Designing a binder for the acidic helix and greasy loop of GDP-mannose pyrophosphatase

A phenylalanine stands out on the surface of GDP-mannose pyrophosphatase from Bacteroidota, a large aromatic side chain on a loop where most of the neighbors are charged. The enzyme breaks down the sugar nucleotide GDP-mannose. The binder is a minibinder of 84 residues, and every position changed below lies in its helix 1 or helix 2. All structures here are computer models, and the verdicts on binding are predictions drawn from them, not laboratory measurements.

Target sequence: MNYRIIKEELVFDDYFKIKKATIEHELFNSKTIEVNRMCFERGDSVAILIYEKDTDTLLFTNQFRYPTIKDKDGWILELTAGTIENGEDPVERVKKEVEEEIGYDITKISFINSFFVSPGGTSERILLYYSEVNSADKIFKGGGMKYEKEDIQLVKLKTKEVINHLKNNQFRDAKTIIGLQWFLINNIK

Starting binder sequence: GDDEEEEEELEDVLQDMQQSLRKLIRQFLAALANPGGNSEEQEERLKRIIRRFARAIKRYAKQFLAIIGDDDPELREFLEAILQ

The phenylalanine is Phe140 of the target. Beside it are Ile139 and, further along, Met145 and Tyr147, which add more greasy surface. Lys138, Lys141, Lys146 and Lys149 put positive charge around them. A nearby target helix carries Glu92, Glu99 and Glu100, along with Lys95 and Lys96, and Asp105 and Asp137 add further negative charge. A binder therefore meets oily patches and charges of both signs within a small area.

Step 1. The first swap is R59Y, in helix 2 of the binder. The starting design has no model reliable enough to show what Arg59 touches, so the old contacts are unknown. The new version outperforms the start in silico and becomes the current lead. In its model, Tyr59 lies against Glu99, Phe140 and Met145 of the target. A likely reason is that an aromatic ring suits the greasy surface of Phe140 and Met145 better than a charged arginine does.

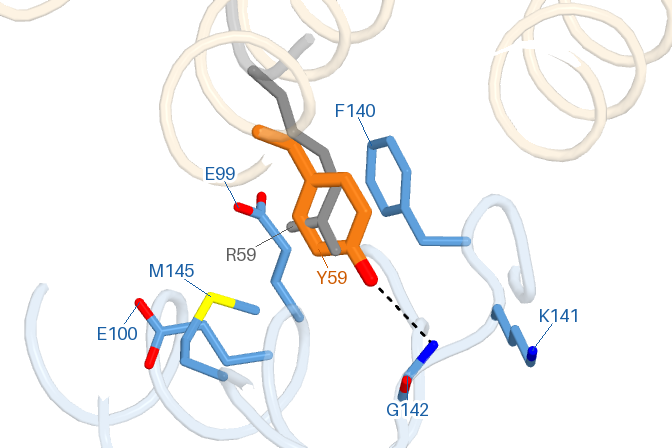
Close-up of R59Y, with the old side chain in gray, the new one in orange and target residues including Glu99, Phe140 and Met145 in blue. Each close-up shows one of several predicted models, with close polar atoms joined by dashes; a bond that most other predictions lack is treated as absent in the text.

Step 2. Next comes E9R in helix 1, which reverses a charge. In the current lead, Glu9 makes only a glancing contact with Lys146 of the target. The variant roughly matches the lead in silico, so Glu9 stays. Arg9 has no lasting contact with the target. Since the original contact was so slight, there was probably little to lose, even with a positive charge now placed near a lysine.

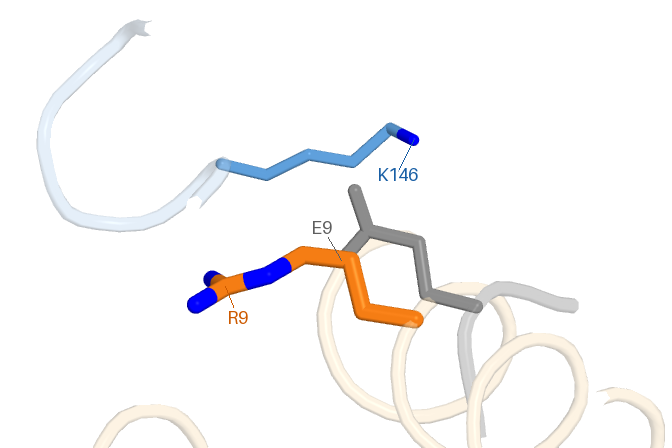
Close-up of E9R near Lys146 of the target.

Step 3. R55Y puts a tyrosine in the middle of helix 2. Arg55 forms salt bridges with Glu99 and Asp105 of the target and also lies against Asp105. The swap underperforms the current lead in silico and is dropped. The new model is too uncertain to place Tyr55, but the probable cost is the positive charge, which tyrosine cannot supply to two acidic partners.

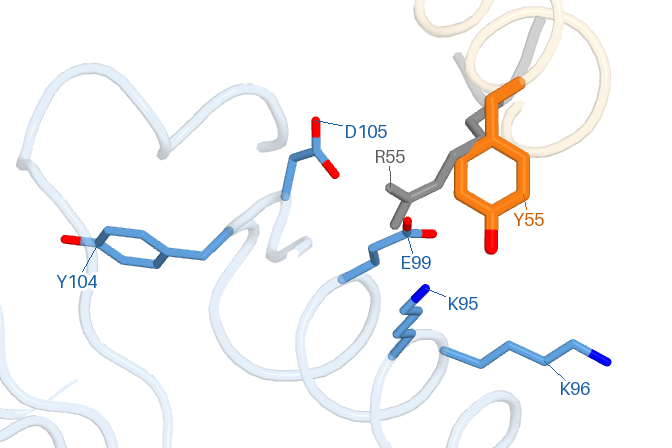
Close-up of R55Y, with Glu99 and Asp105 among the target residues drawn.

Step 4. Two swaps arrive together, R52M/R55Y, both in helix 2. Arg52 forms salt bridges with Asp105 and Asp137 and rests against Asp105 and Ile139, while Arg55 has the partners described in the previous step. In silico, the pair underperforms the current lead, which stays unchanged. Neither new side chain can be placed with confidence. Losing two positive charges opposite acidic residues is a reasonable explanation, though the pair cannot show how much Met52 contributes.

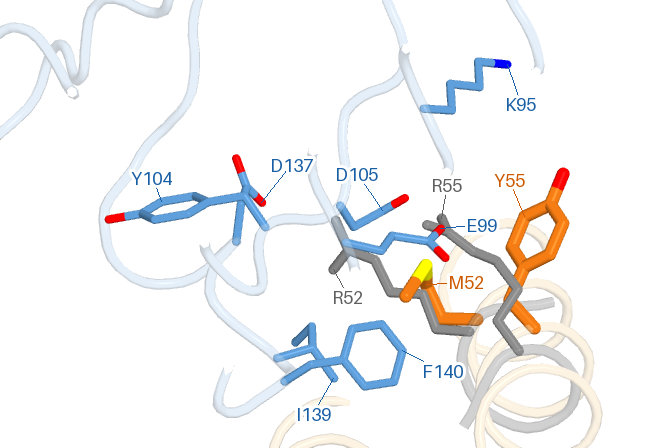
Close-up of R52M/R55Y, with Asp105, Asp137 and Ile139 among the target residues drawn.

Step 5. Q27G trims a side chain in helix 1 back to a hydrogen. The side chain of Gln27 hydrogen-bonds to the backbone of Ala136 in the target. Predicted performance in silico is about level with the current lead, and Gln27 is kept. Gly27 makes no lasting contact, so the hydrogen bond is gone. The inference is that this one polar contact carries little weight in this version of the binder.

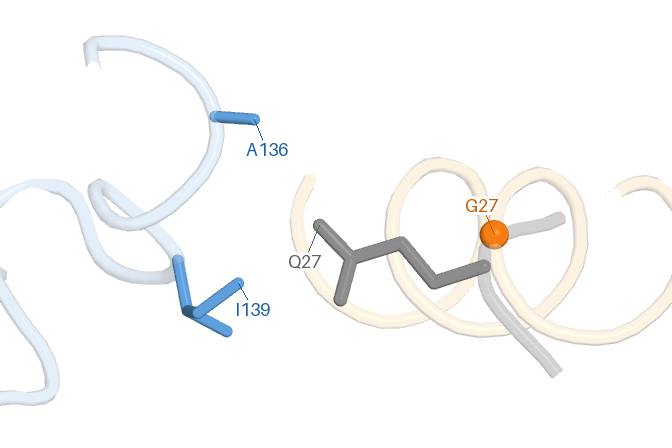
Close-up of Q27G, with Ala136 and Ile139 of the target.

Step 6. L24F/K62Y changes both helices at once. Leu24, in helix 1, sits against Ile139 of the target, and Lys62, in helix 2, only brushes Tyr147. This double swap underperforms the current lead by a wide margin in silico, and both original residues return. The model gives no dependable position for either new side chain. Phe24 may be too bulky for the space that leucine fills, but Tyr62 also removes a positive charge, and the result does not separate the two.

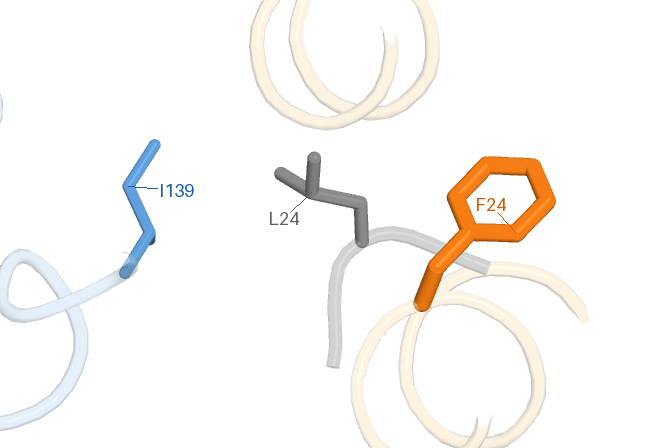
Close-up of L24F beside Ile139 of the target.

Step 7. Y60N replaces an aromatic residue in helix 2 with a small polar one. Tyr60 rests against Phe140 of the target. The variant neither outperforms nor clearly underperforms the current lead in silico, and Tyr60 stays. Asn60 has no lasting contact, but elsewhere Arg55 now lies against Phe140, and the side chain of Lys23 hydrogen-bonds to the backbone of Ser135. These new contacts may make up for the lost ring.

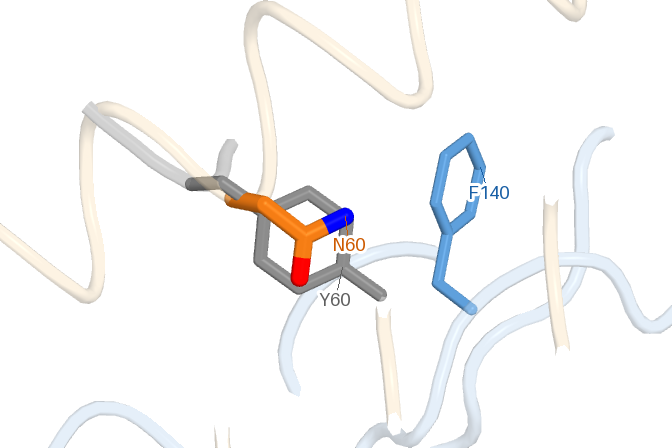
Close-up of Y60N beside Phe140 of the target.

Step 8. Q63H sits further along helix 2. Gln63 has no lasting contact with the target in the current lead. With histidine there, the binder outperforms that lead in silico, and Q63H is carried forward. His63 now sits against Met145, and Lys62 next to it does the same. The histidine ring probably offers this greasy side chain a better surface than glutamine's polar amide.

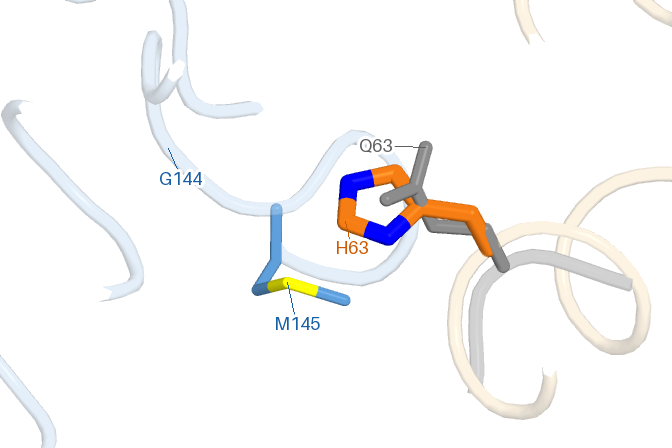
Close-up of Q63H, with Gly144 and Met145 of the target.

Step 9. R48N falls early in helix 2. Arg48 reaches only the edges of Asp105 and Thr107 in the target. The swap outperforms the current lead in silico and joins it. Asn48 touches the same two residues just as lightly, so its own contacts do not explain the gain. Arg51 of the binder now forms a salt bridge with Asp105, which may help, while Lys62 loses its contact with Met145.

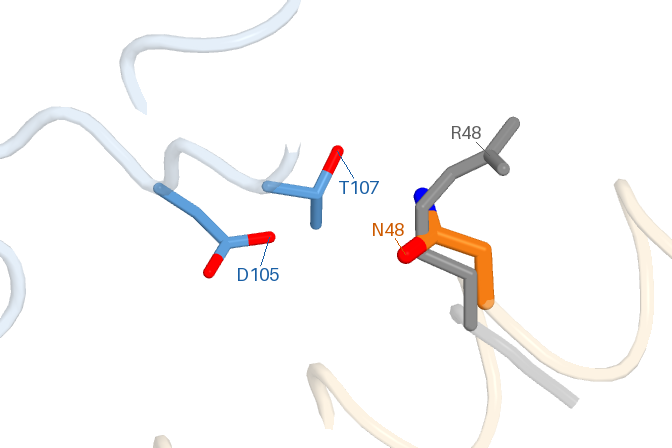
Close-up of R48N, with Asp105 and Thr107 of the target.

Step 10. L21F enlarges a greasy residue in helix 1. Leu21 has no lasting contact with the target. In silico the variant is on a par with the current lead, so leucine is retained. Phe21 does not reach the target either, and the one addition is that Arg52 now also lies against Asp137. A residue without target contacts would be expected to have little direct effect on the interface.

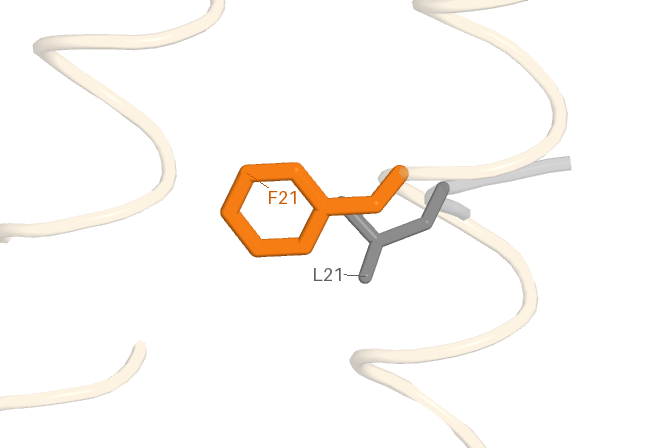
Close-up of L21F, where no target residue is close enough to be drawn.

Step 11. E43Q/R52L is another pair in helix 2. Glu43 makes no lasting contact with the target, whereas Arg52 has salt bridges to Asp105 and Asp137 and rests against Asp105 and Ile139. The pair underperforms the current lead in silico, and the drop is large, so neither swap is kept. Leu52 still touches Asp105 but has no charge to offer it. The Arg51 salt bridge with Asp105 disappears too, while Asp16 gains a contact with Lys141. Loss of charge at position 52 is the likelier cause, since residue 43 touches nothing before or after, but the swaps were not tested apart.

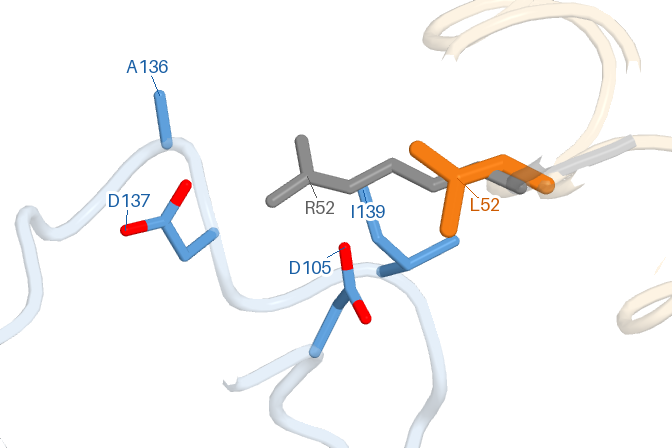
Close-up of R52L, with Asp105, Ala136, Asp137 and Ile139 of the target.

Step 12. K62R exchanges one positive residue for another in helix 2. Lys62 now forms a salt bridge with Glu100 of the target. The arginine version outperforms the current lead in silico and takes its place. Arg62 forms salt bridges with both Glu99 and Glu100 and lies against Lys96. Around it, Arg55 gains a salt bridge with Glu92, Tyr59 meets Glu100, and Arg52 touches Asp137. Arginine's larger charged group probably makes it easier to engage two acids at once.

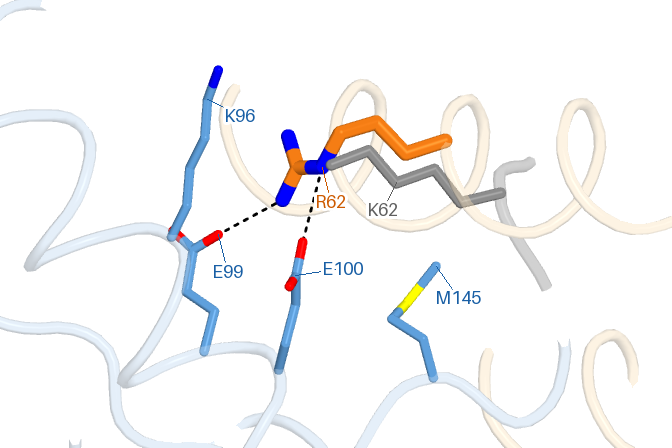
Close-up of K62R, with Lys96, Glu99, Glu100 and Met145 of the target.

Step 13. L24G returns to helix 1 and removes the side chain that rests against Ile139 of the target. This version underperforms the current lead by a wide margin in silico, and Leu24 is restored. Gly24 makes no lasting contact, and neighboring Ser20 also loses its hold on Ile139. The natural inference is that the interface needs the greasy bulk that leucine provides here.

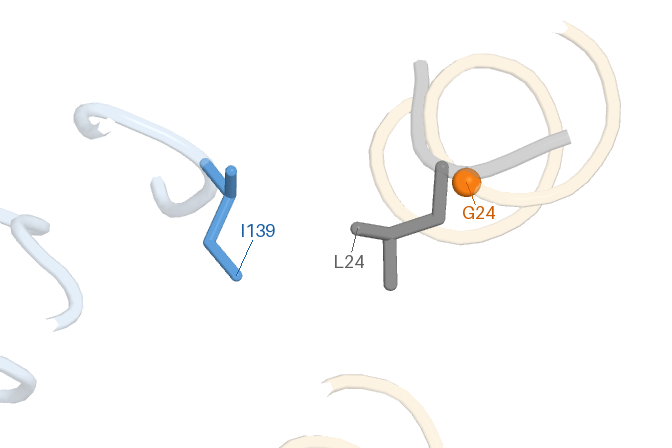
Close-up of L24G beside Ile139 of the target.

Step 14. A56S is a small change in helix 2, adding one hydroxyl group. Ala56 sits against Phe140 of the target. The serine version underperforms the current lead in silico and is set aside. Ser56 only skims Ile139 and Phe140, and Tyr60 no longer touches Phe140. Arg55 gives up Glu92 for contact with Asp105, and Ser20 loses Ile139, while Asp16 gains a salt bridge with Lys141 and Lys23 a hydrogen bond to the backbone of Ser135. A polar group against an aromatic ring is a plausible cause.

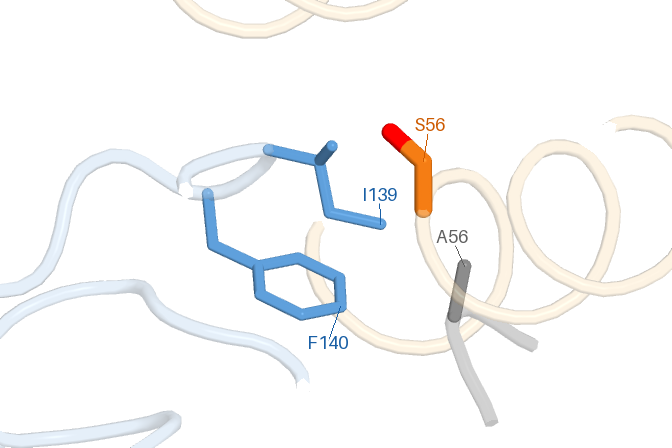
Close-up of A56S, with Ile139 and Phe140 of the target.

Step 15. Q27A/Y59F joins a swap in helix 1 to one in helix 2. Gln27 hydrogen-bonds through its side chain to the backbone of Ala136, and Tyr59 lies against Glu99, Glu100 and Phe140. Together they underperform the current lead in silico, again by a wide margin, and both are rejected. Ala27 loses its hydrogen bond, Phe59 keeps all three of its neighbors, and Ser20 loses Ile139. These contacts do not fully explain so large a drop. The missing tyrosine hydroxyl may matter, but the pair leaves that open.

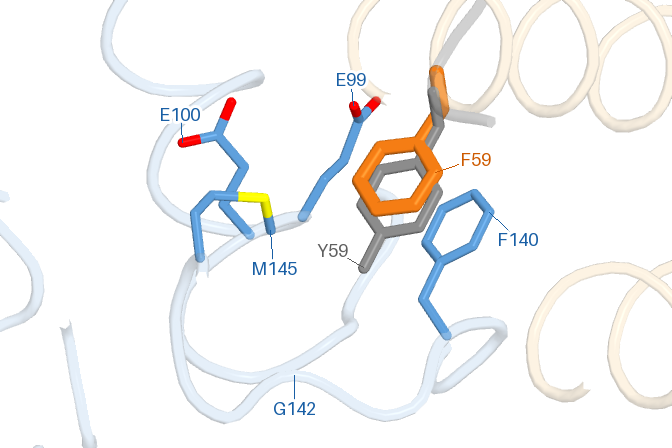
Close-up of Y59F, with Glu99, Glu100, Phe140, Gly142 and Met145 of the target.

Step 16. E9L/Y60F changes one residue in each helix. Glu9 has no lasting contact in the current lead, and Tyr60 sits against Phe140. The pair outperforms the lead in silico and replaces it. Leu9 lightly touches Lys146, Phe60 stays against Phe140, and Ser20 now reaches Phe140 as well. A less polar surface around that phenylalanine may help, but the two swaps cannot be credited separately.

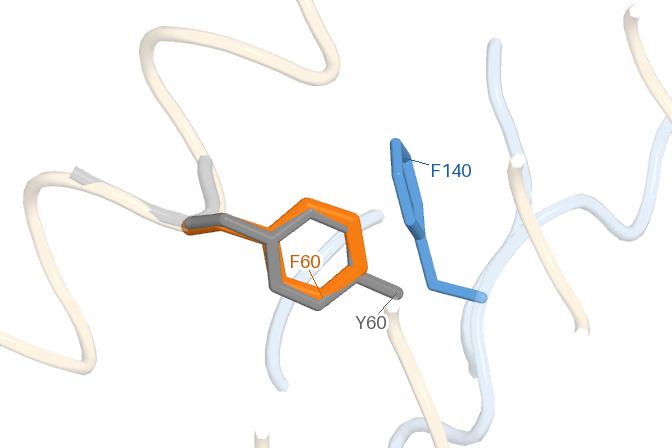
Close-up of Y60F beside Phe140 of the target.

That last version is the best of the series, and it outperforms the starting design by a wide margin in silico. It carries E9L, R48N, R59Y, Y60F, K62R and Q63H.

Final binder sequence: GDDEEEEELLEDVLQDMQQSLRKLIRQFLAALANPGGNSEEQEERLKNIIRRFARAIKYFARHFLAIIGDDDPELREFLEAILQ

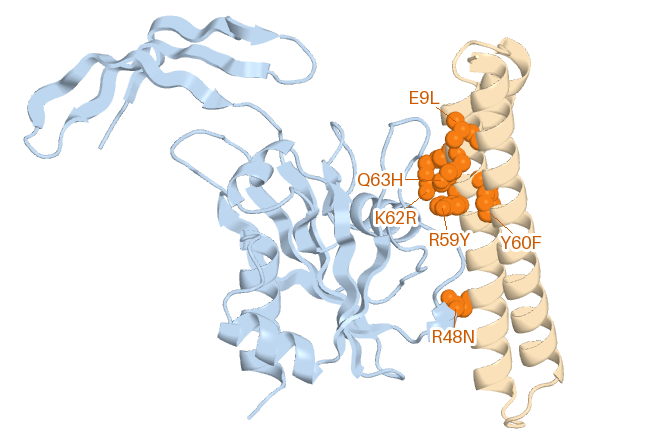
The whole final complex, with the target in pale blue, the binder in pale orange and the side chains that differ from the start as orange spheres.

What this target wants, as far as the predictions show, is a binder that matches its charges on one side and its greasy loop on the other. Helix 2 carries much of the interface. The predictions favor arginine at positions 51, 52, 55 and 62, facing Glu92, Glu99, Glu100, Asp105 and Asp137. Replacing Arg55 with tyrosine is costly in the models, and both pairs that remove Arg52 do poorly, though neither isolates it.

Around Phe140, the models favor small, nonpolar Ala56 and an aromatic residue at 59. Tyrosine is the safer choice there, since phenylalanine was tried only in a losing pair. Position 60 is more tolerant: asparagine holds level with tyrosine, and phenylalanine appears in a winning pair. Histidine at 63 suits Met145.

In helix 1, Leu24 against Ile139 looks essential, and both glycine and a pair containing phenylalanine fall far behind. Asp16, Ser20, Lys23 and Gln27 add side-chain hydrogen bonds to the target's loop backbone, and Glu5 pairs with Lys149. The bond from Gln27 seems dispensable on its own, at least in an early version. The main things to avoid are losing positive charge opposite the acids, hollowing out position 24, and putting polar groups at position 56 against Phe140.